# Tuning an antibody interface with 5-hydroxyisourate hydrolase

The starting design was an antibody Fv modelled against a surface, made mostly of β-strands, on 5-hydroxyisourate hydrolase from Pseudomonadota. All structures and binding outcomes here were computed, and none was measured.

Target: MAGITTHVLDLANGRPMAGVRIELFDLGTTPPTLLAQALSNADGRTDEPMLAAQAARPGDFELRFAVGEHFKDSNALAEVVPVRFTVFDPTQHYHVPLLCSPWCFSTYRGS

Starting design: VH: QVQLVQSGAEVKKPGSSVKVSCKASGGSLSNSVIHWVRQAPGQGLEWMGEIFFKTGFKDYNQRFKGRVTITADESTSTAYMELSSLRSEDTAVYYCARRENGPTWFFILIWGQGTLVTVSS VL: DIVMTQTPLSLSVTPGQPASISCRSSQSLLNYYGYNTLHWYLQKPGQSPQLLIYEASNRFSGVPDRFSGSGSGTDFTLKISRVEAEDVGVYYCMQAKNFRLTFGQGTKLEIK

HC and LC mark the antibody's heavy and light chains, each numbered sequentially.

In CDR-H2, HC Glu50 and Asp59 formed salt bridges with target Arg21, while HC Phe52 and Phe57 covered parts of the target strand from Leu34 to Leu39. In CDR-H3, HC Arg99 paired with target Glu23. LC Tyr32 and Tyr33 of CDR-L1 rested on target Pro82, and LC Phe99 of CDR-L3 lay across target Arg21, Glu23, Ala66 and Val80.

## CDR-H3 and neighboring loops

The first mutant combined HC P103D with LC R100K. HC Pro103 had only grazed target Pro31 and Pro32, as LC Arg100 had target Glu69. The pair ranked better and became the current lead. Both new side chains stayed in marginal contact, but LC Asn98 gained a hydrogen bond to target Glu79, while HC Asn101 eased away from target Phe25. The benefit may have come from small loop adjustments.

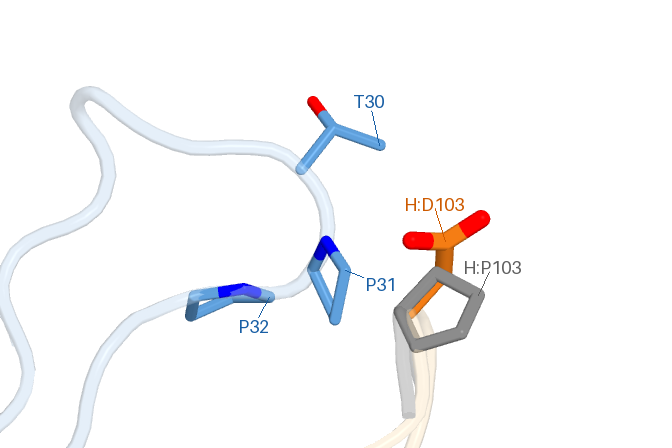
HC P103D beside target Thr30, Pro31 and Pro32, with the old side chain gray, the new one orange and target residues blue. In every panel, a dashed line is a polar contact in that particular model; some don't hold up in repeat predictions, and the text doesn't count them.

Next came HC F57M and R99E. HC Phe57 had packed against target Arg21, Gln37, Ala38 and Leu39, and HC Arg99 had bridged to target Glu23, close to the like charges of target Arg21 and Arg64. This mutant was computed to be strongly unfavorable. It could not be placed reliably on the target, so its contacts were unknown. An acid facing target Glu23 and the loss of an aromatic ring were both plausible costs.

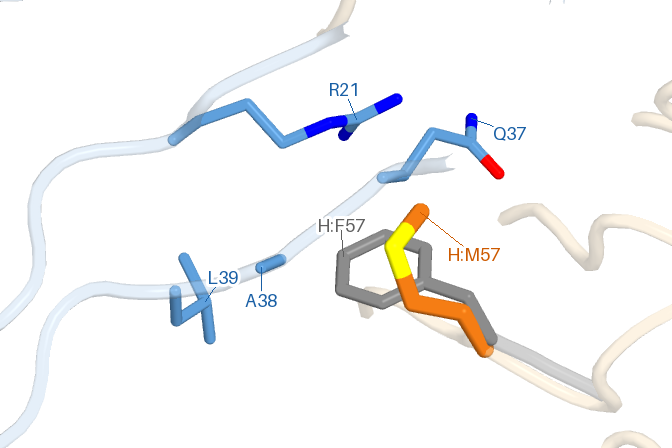
HC F57M, overlaid on the earlier design's pose, with target Arg21, Gln37, Ala38 and Leu39.

HC F53M was paired with HC W105S. The phenylalanine had no stable target contact, whereas the tryptophan had leaned on target Arg64 and Val80. Predicted to be beneficial, both mutations entered the current lead. Neither new residue engaged the target steadily, but HC Phe52 picked up packing with target Leu35, and HC Arg99 no longer sat near target Arg64. Reduced repulsion may have outweighed losing the tryptophan's packing and the LC Asn98 hydrogen bond.

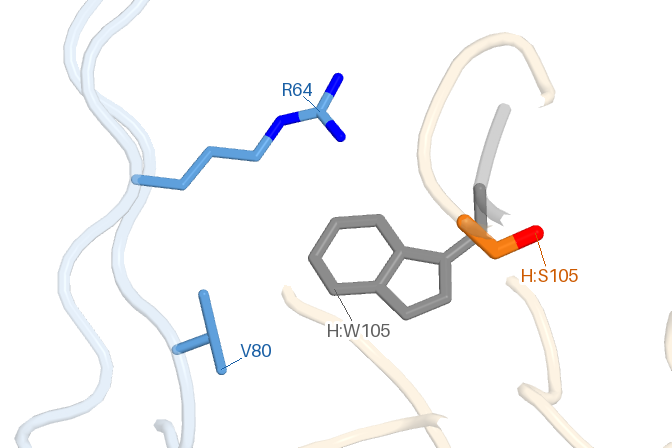
HC W105S with target Arg64 and Val80.

Within CDR-H3, HC N101D and D103Y were tried together. In the current lead, HC Asn101 brushed target Phe25, Pro31, Pro32 and Leu34, and HC Asp103 made a backbone hydrogen bond with target Arg64. The result was predicted to be neutral, and neither mutation was kept. HC Asp101 packed against target Phe25 and HC Tyr103 against target Thr30, perhaps just offsetting the lost hydrogen bond.

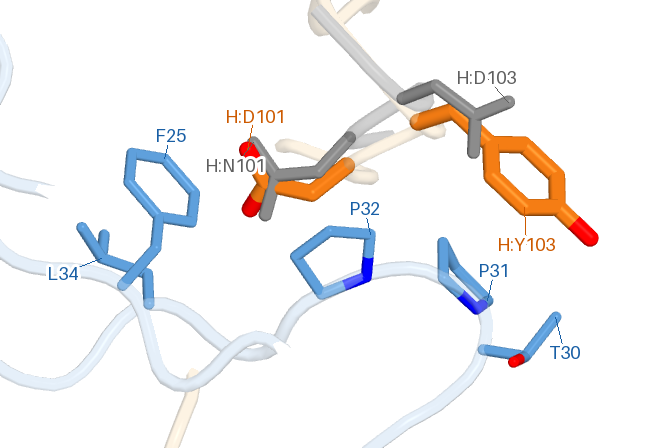
HC D103Y and N101D among target Phe25, Thr30, Pro31, Pro32 and Leu34.

## Around CDR-L1 and CDR-L3

LC T37D changed a residue with no lasting target contact, and the accompanying LC K97L changed one that lay against target Glu79. This mutant ranked better and took over as the current lead. LC Leu97 preserved the packing, while LC Asp37 remained out of steady contact. Leucine can rest against the carbon portion of a glutamate, but the contacts did not explain the gain.

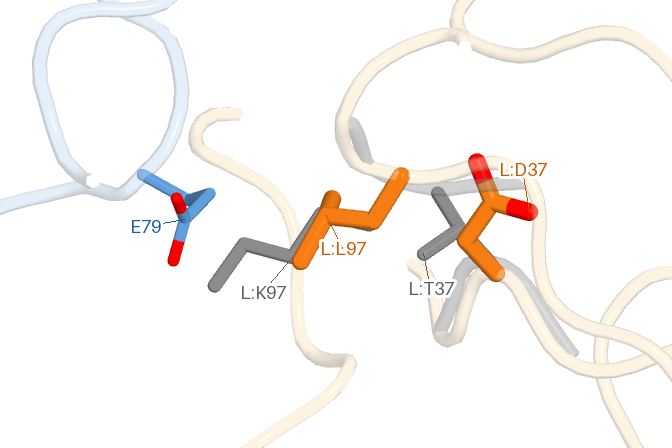
LC K97L and T37D with target Glu79.

Another mutant carried HC D59L and LC Y33T. HC Asp59 had formed a salt bridge with target Arg21, and LC Tyr33 had hydrogen-bonded to target Glu62 while covering target Pro82. The combination ranked far worse. The leucine touched target Arg21 without balancing its charge, and the threonine made no steady contact. LC Tyr32 found hydrogen bonds to target Glu62 and Arg64 but left target Phe105, a rearrangement that apparently could not make up the losses.

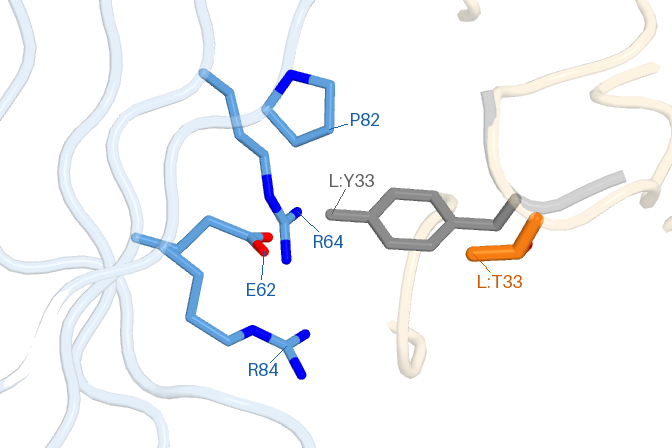
LC Y33T with target Glu62, Arg64, Pro82 and Arg84.

In CDR-L3, LC L97W and F99L replaced the leucine on target Glu79 and the phenylalanine spanning target Arg21, Glu23, Ala66 and Val80. They were predicted to be strongly deleterious. The tryptophan still met target Glu79, but LC Leu99 fell short of target Val80, and a salt bridge that the current lead made between LC Lys100 and target Glu69 disappeared. Either reduced coverage or added bulk could have unsettled the loop.

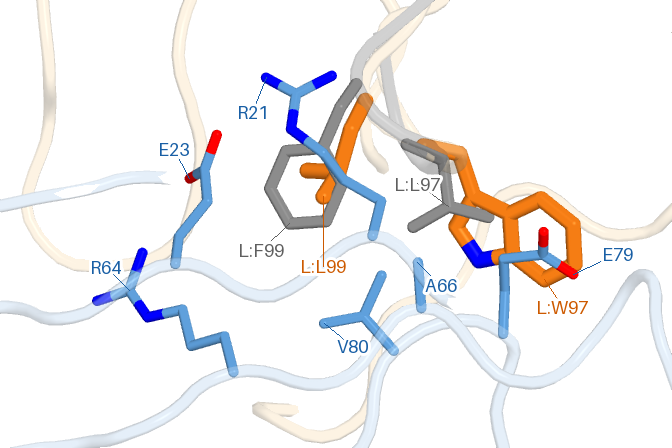
LC F99L and L97W with target Arg21, Glu23, Arg64, Ala66, Glu79 and Val80.

HC N31H, at a position without stable target contact, came with LC Y33E, at the tyrosine touching target Glu62 and Pro82. This pair was computed to be unfavorable. LC Glu33 formed a salt bridge with target Arg84, and LC Tyr32 again exchanged target Phe105 for Glu62 and Arg64. The new charge pair seemingly could not replace the tyrosine's combination of packing and hydrogen bonding.

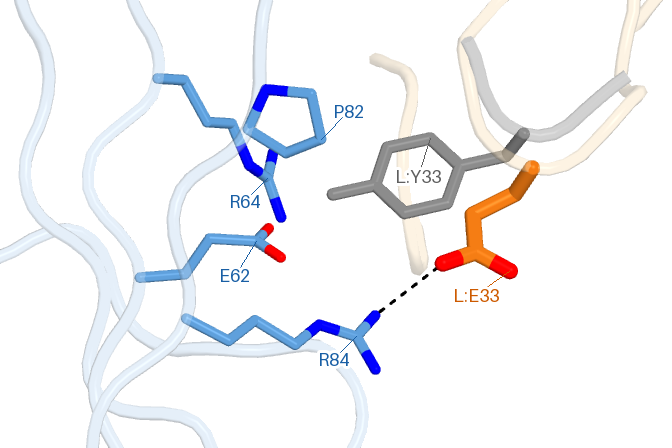
LC Y33E with target Glu62, Arg64, Pro82 and Arg84.

## CDR-H2 and the surface around target Arg21

HC K54P and LC A96T altered residues that had no steady contact with the target. The mutant ranked about level with the current lead and was not carried forward. Neither replacement gained a contact, which probably explained the lack of effect.

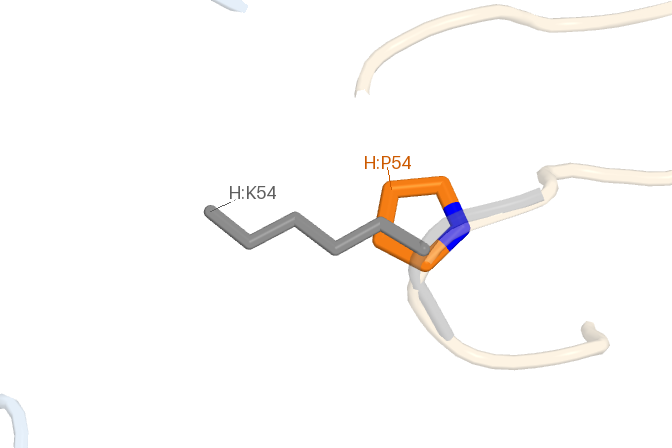
HC K54P, with no target residue near enough to draw.

HC D59E and R99Y changed the salt-bridge partners of target Arg21 and Glu23, respectively. The computed effect was strongly unfavorable, and no dependable binding geometry emerged. Tyrosine, like the earlier glutamate, removed the positive charge facing target Glu23. The longer acid at HC position 59 might also have fitted poorly, although the two effects could not be separated.

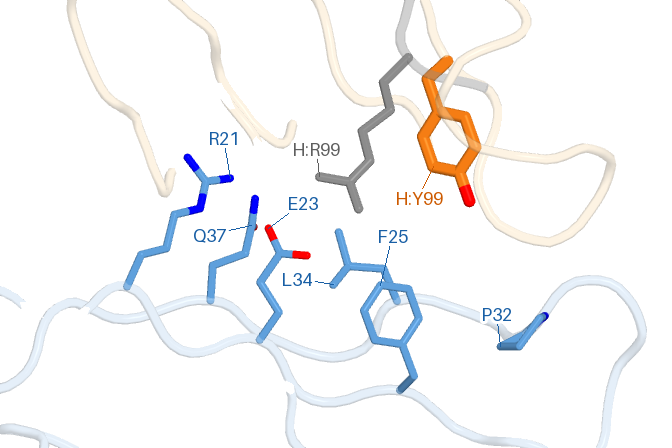
HC R99Y with target Arg21, Glu23, Phe25, Pro32, Leu34 and Gln37.

HC F57S and LC F99Q put polar side chains in place of two rings on target Arg21. The HC ring had also covered target Gln37 through Leu39, and the LC ring target Glu23, Ala66 and Val80. This mutant ranked far worse. The serine hydrogen-bonded to target Arg21, the glutamine retained only target Val80, and HC Asp59 lost its salt bridge. The rings probably supplied broad packing and may have helped position the arginine for charge pairing.

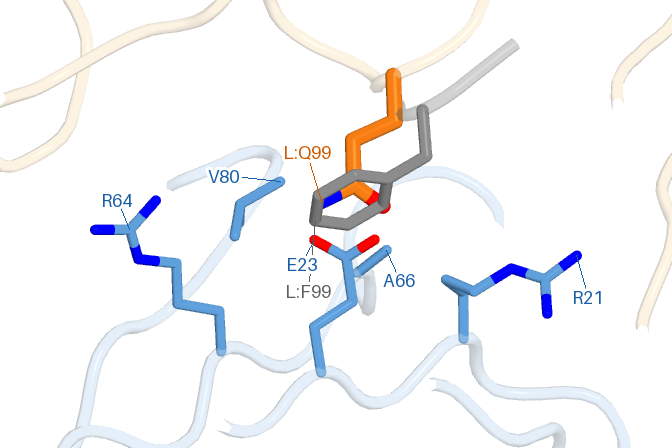
LC F99Q with target Arg21, Glu23, Arg64, Ala66 and Val80.

HC E50N was combined with LC Y33D. HC Glu50 had paired with target Arg21, while LC Tyr33 had contacted target Glu62 and Pro82. The mutations were predicted to be deleterious. Neither shorter side chain held a target contact, and packing was lost between HC Phe57 and target Arg21 and between LC Tyr32 and target Phe105. New contacts elsewhere, including HC Phe106 against target Phe25, appeared insufficient to compensate.

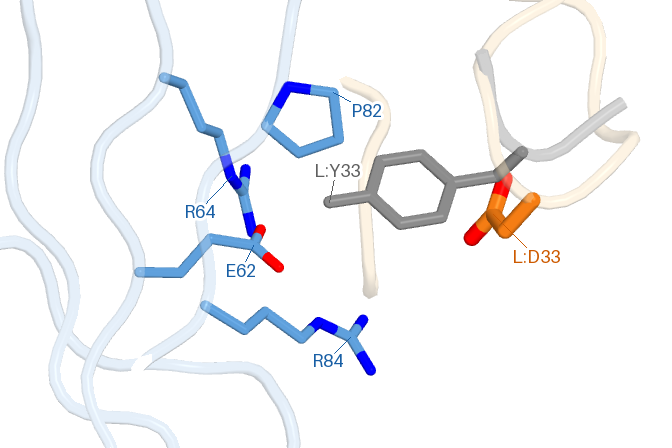
LC Y33D with target Glu62, Arg64, Pro82 and Arg84.

## The light-chain face and the heavy-chain loops

LC Y33N and F99H revisited the tyrosine on target Glu62 and Pro82 and the phenylalanine over target Arg21, Glu23, Ala66 and Val80. Together they were computed to be strongly unfavorable. The asparagine had no stable contact, and the histidine kept only target Arg21. Although aromatic, histidine is smaller and more polar than phenylalanine, and likely suited the nonpolar part of this patch less well.

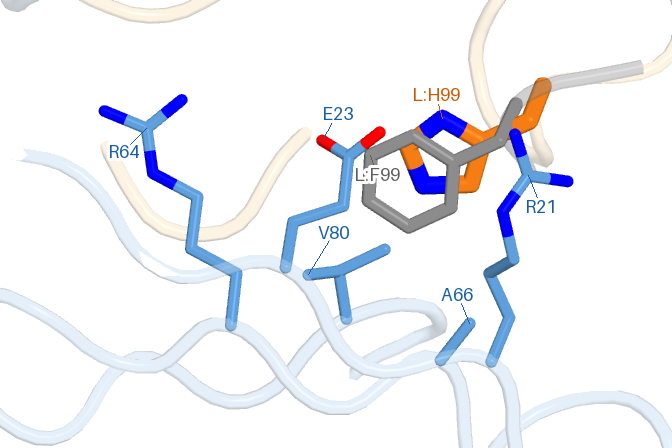
LC F99H with target Arg21, Glu23, Arg64, Ala66 and Val80.

HC S28T in CDR-H1 was tried alongside HC K54P, where neither original residue had steadily touched the target. The prediction was neutral, leaving the current lead in place. The new residues also made no steady contact, suggesting that both substitutions were simply tolerated.

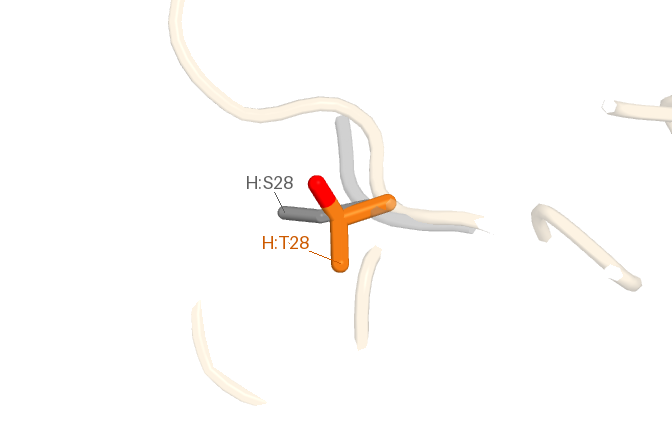
HC S28T, with no target residue near enough to draw.

## The whole interface

The best design carried HC F53M, P103D and W105S together with LC T37D, K97L and R100K. It ranked far better than the starting design, and its interface was predicted with confidence.

Final design: VH: QVQLVQSGAEVKKPGSSVKVSCKASGGSLSNSVIHWVRQAPGQGLEWMGEIFMKTGFKDYNQRFKGRVTITADESTSTAYMELSSLRSEDTAVYYCARRENGDTSFFILIWGQGTLVTVSS VL: DIVMTQTPLSLSVTPGQPASISCRSSQSLLNYYGYNDLHWYLQKPGQSPQLLIYEASNRFSGVPDRFSGSGSGTDFTLKISRVEAEDVGVYYCMQALNFKLTFGQGTKLEIK

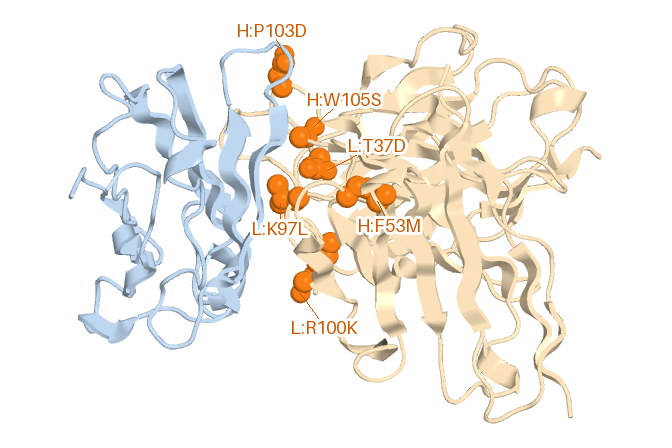
The final complex, with the target pale blue, the antibody pale orange and side chains that differ from the start as orange spheres.

Because mutations came in pairs, preferences at individual positions remained inferences. The predictions favored short or medium acids where the start had them, HC Asp59 and Glu50, against target Arg21, and the positive HC Arg99 against target Glu23. Around these charges they favored broad aromatic packing, with HC Phe57 along target Gln37 to Leu39 and LC Phe99 reaching target Ala66 and Val80. At LC position 33 they favored tyrosine, whose ring covered target Pro82 and whose hydroxyl could bond to target Glu62.

The predicted gains came from outside that core. The favored design had a small serine at HC 105, an aspartate at HC 103 with a backbone hydrogen bond to target Arg64, a leucine at LC 97 against target Glu79, and a lysine at LC 100 paired with target Glu69. The predictions argued against removing or reversing the core charges, and against exchanging the rings at HC 57, LC 33 and LC 99 for smaller or more polar side chains, even when a replacement offered a new hydrogen bond or salt bridge.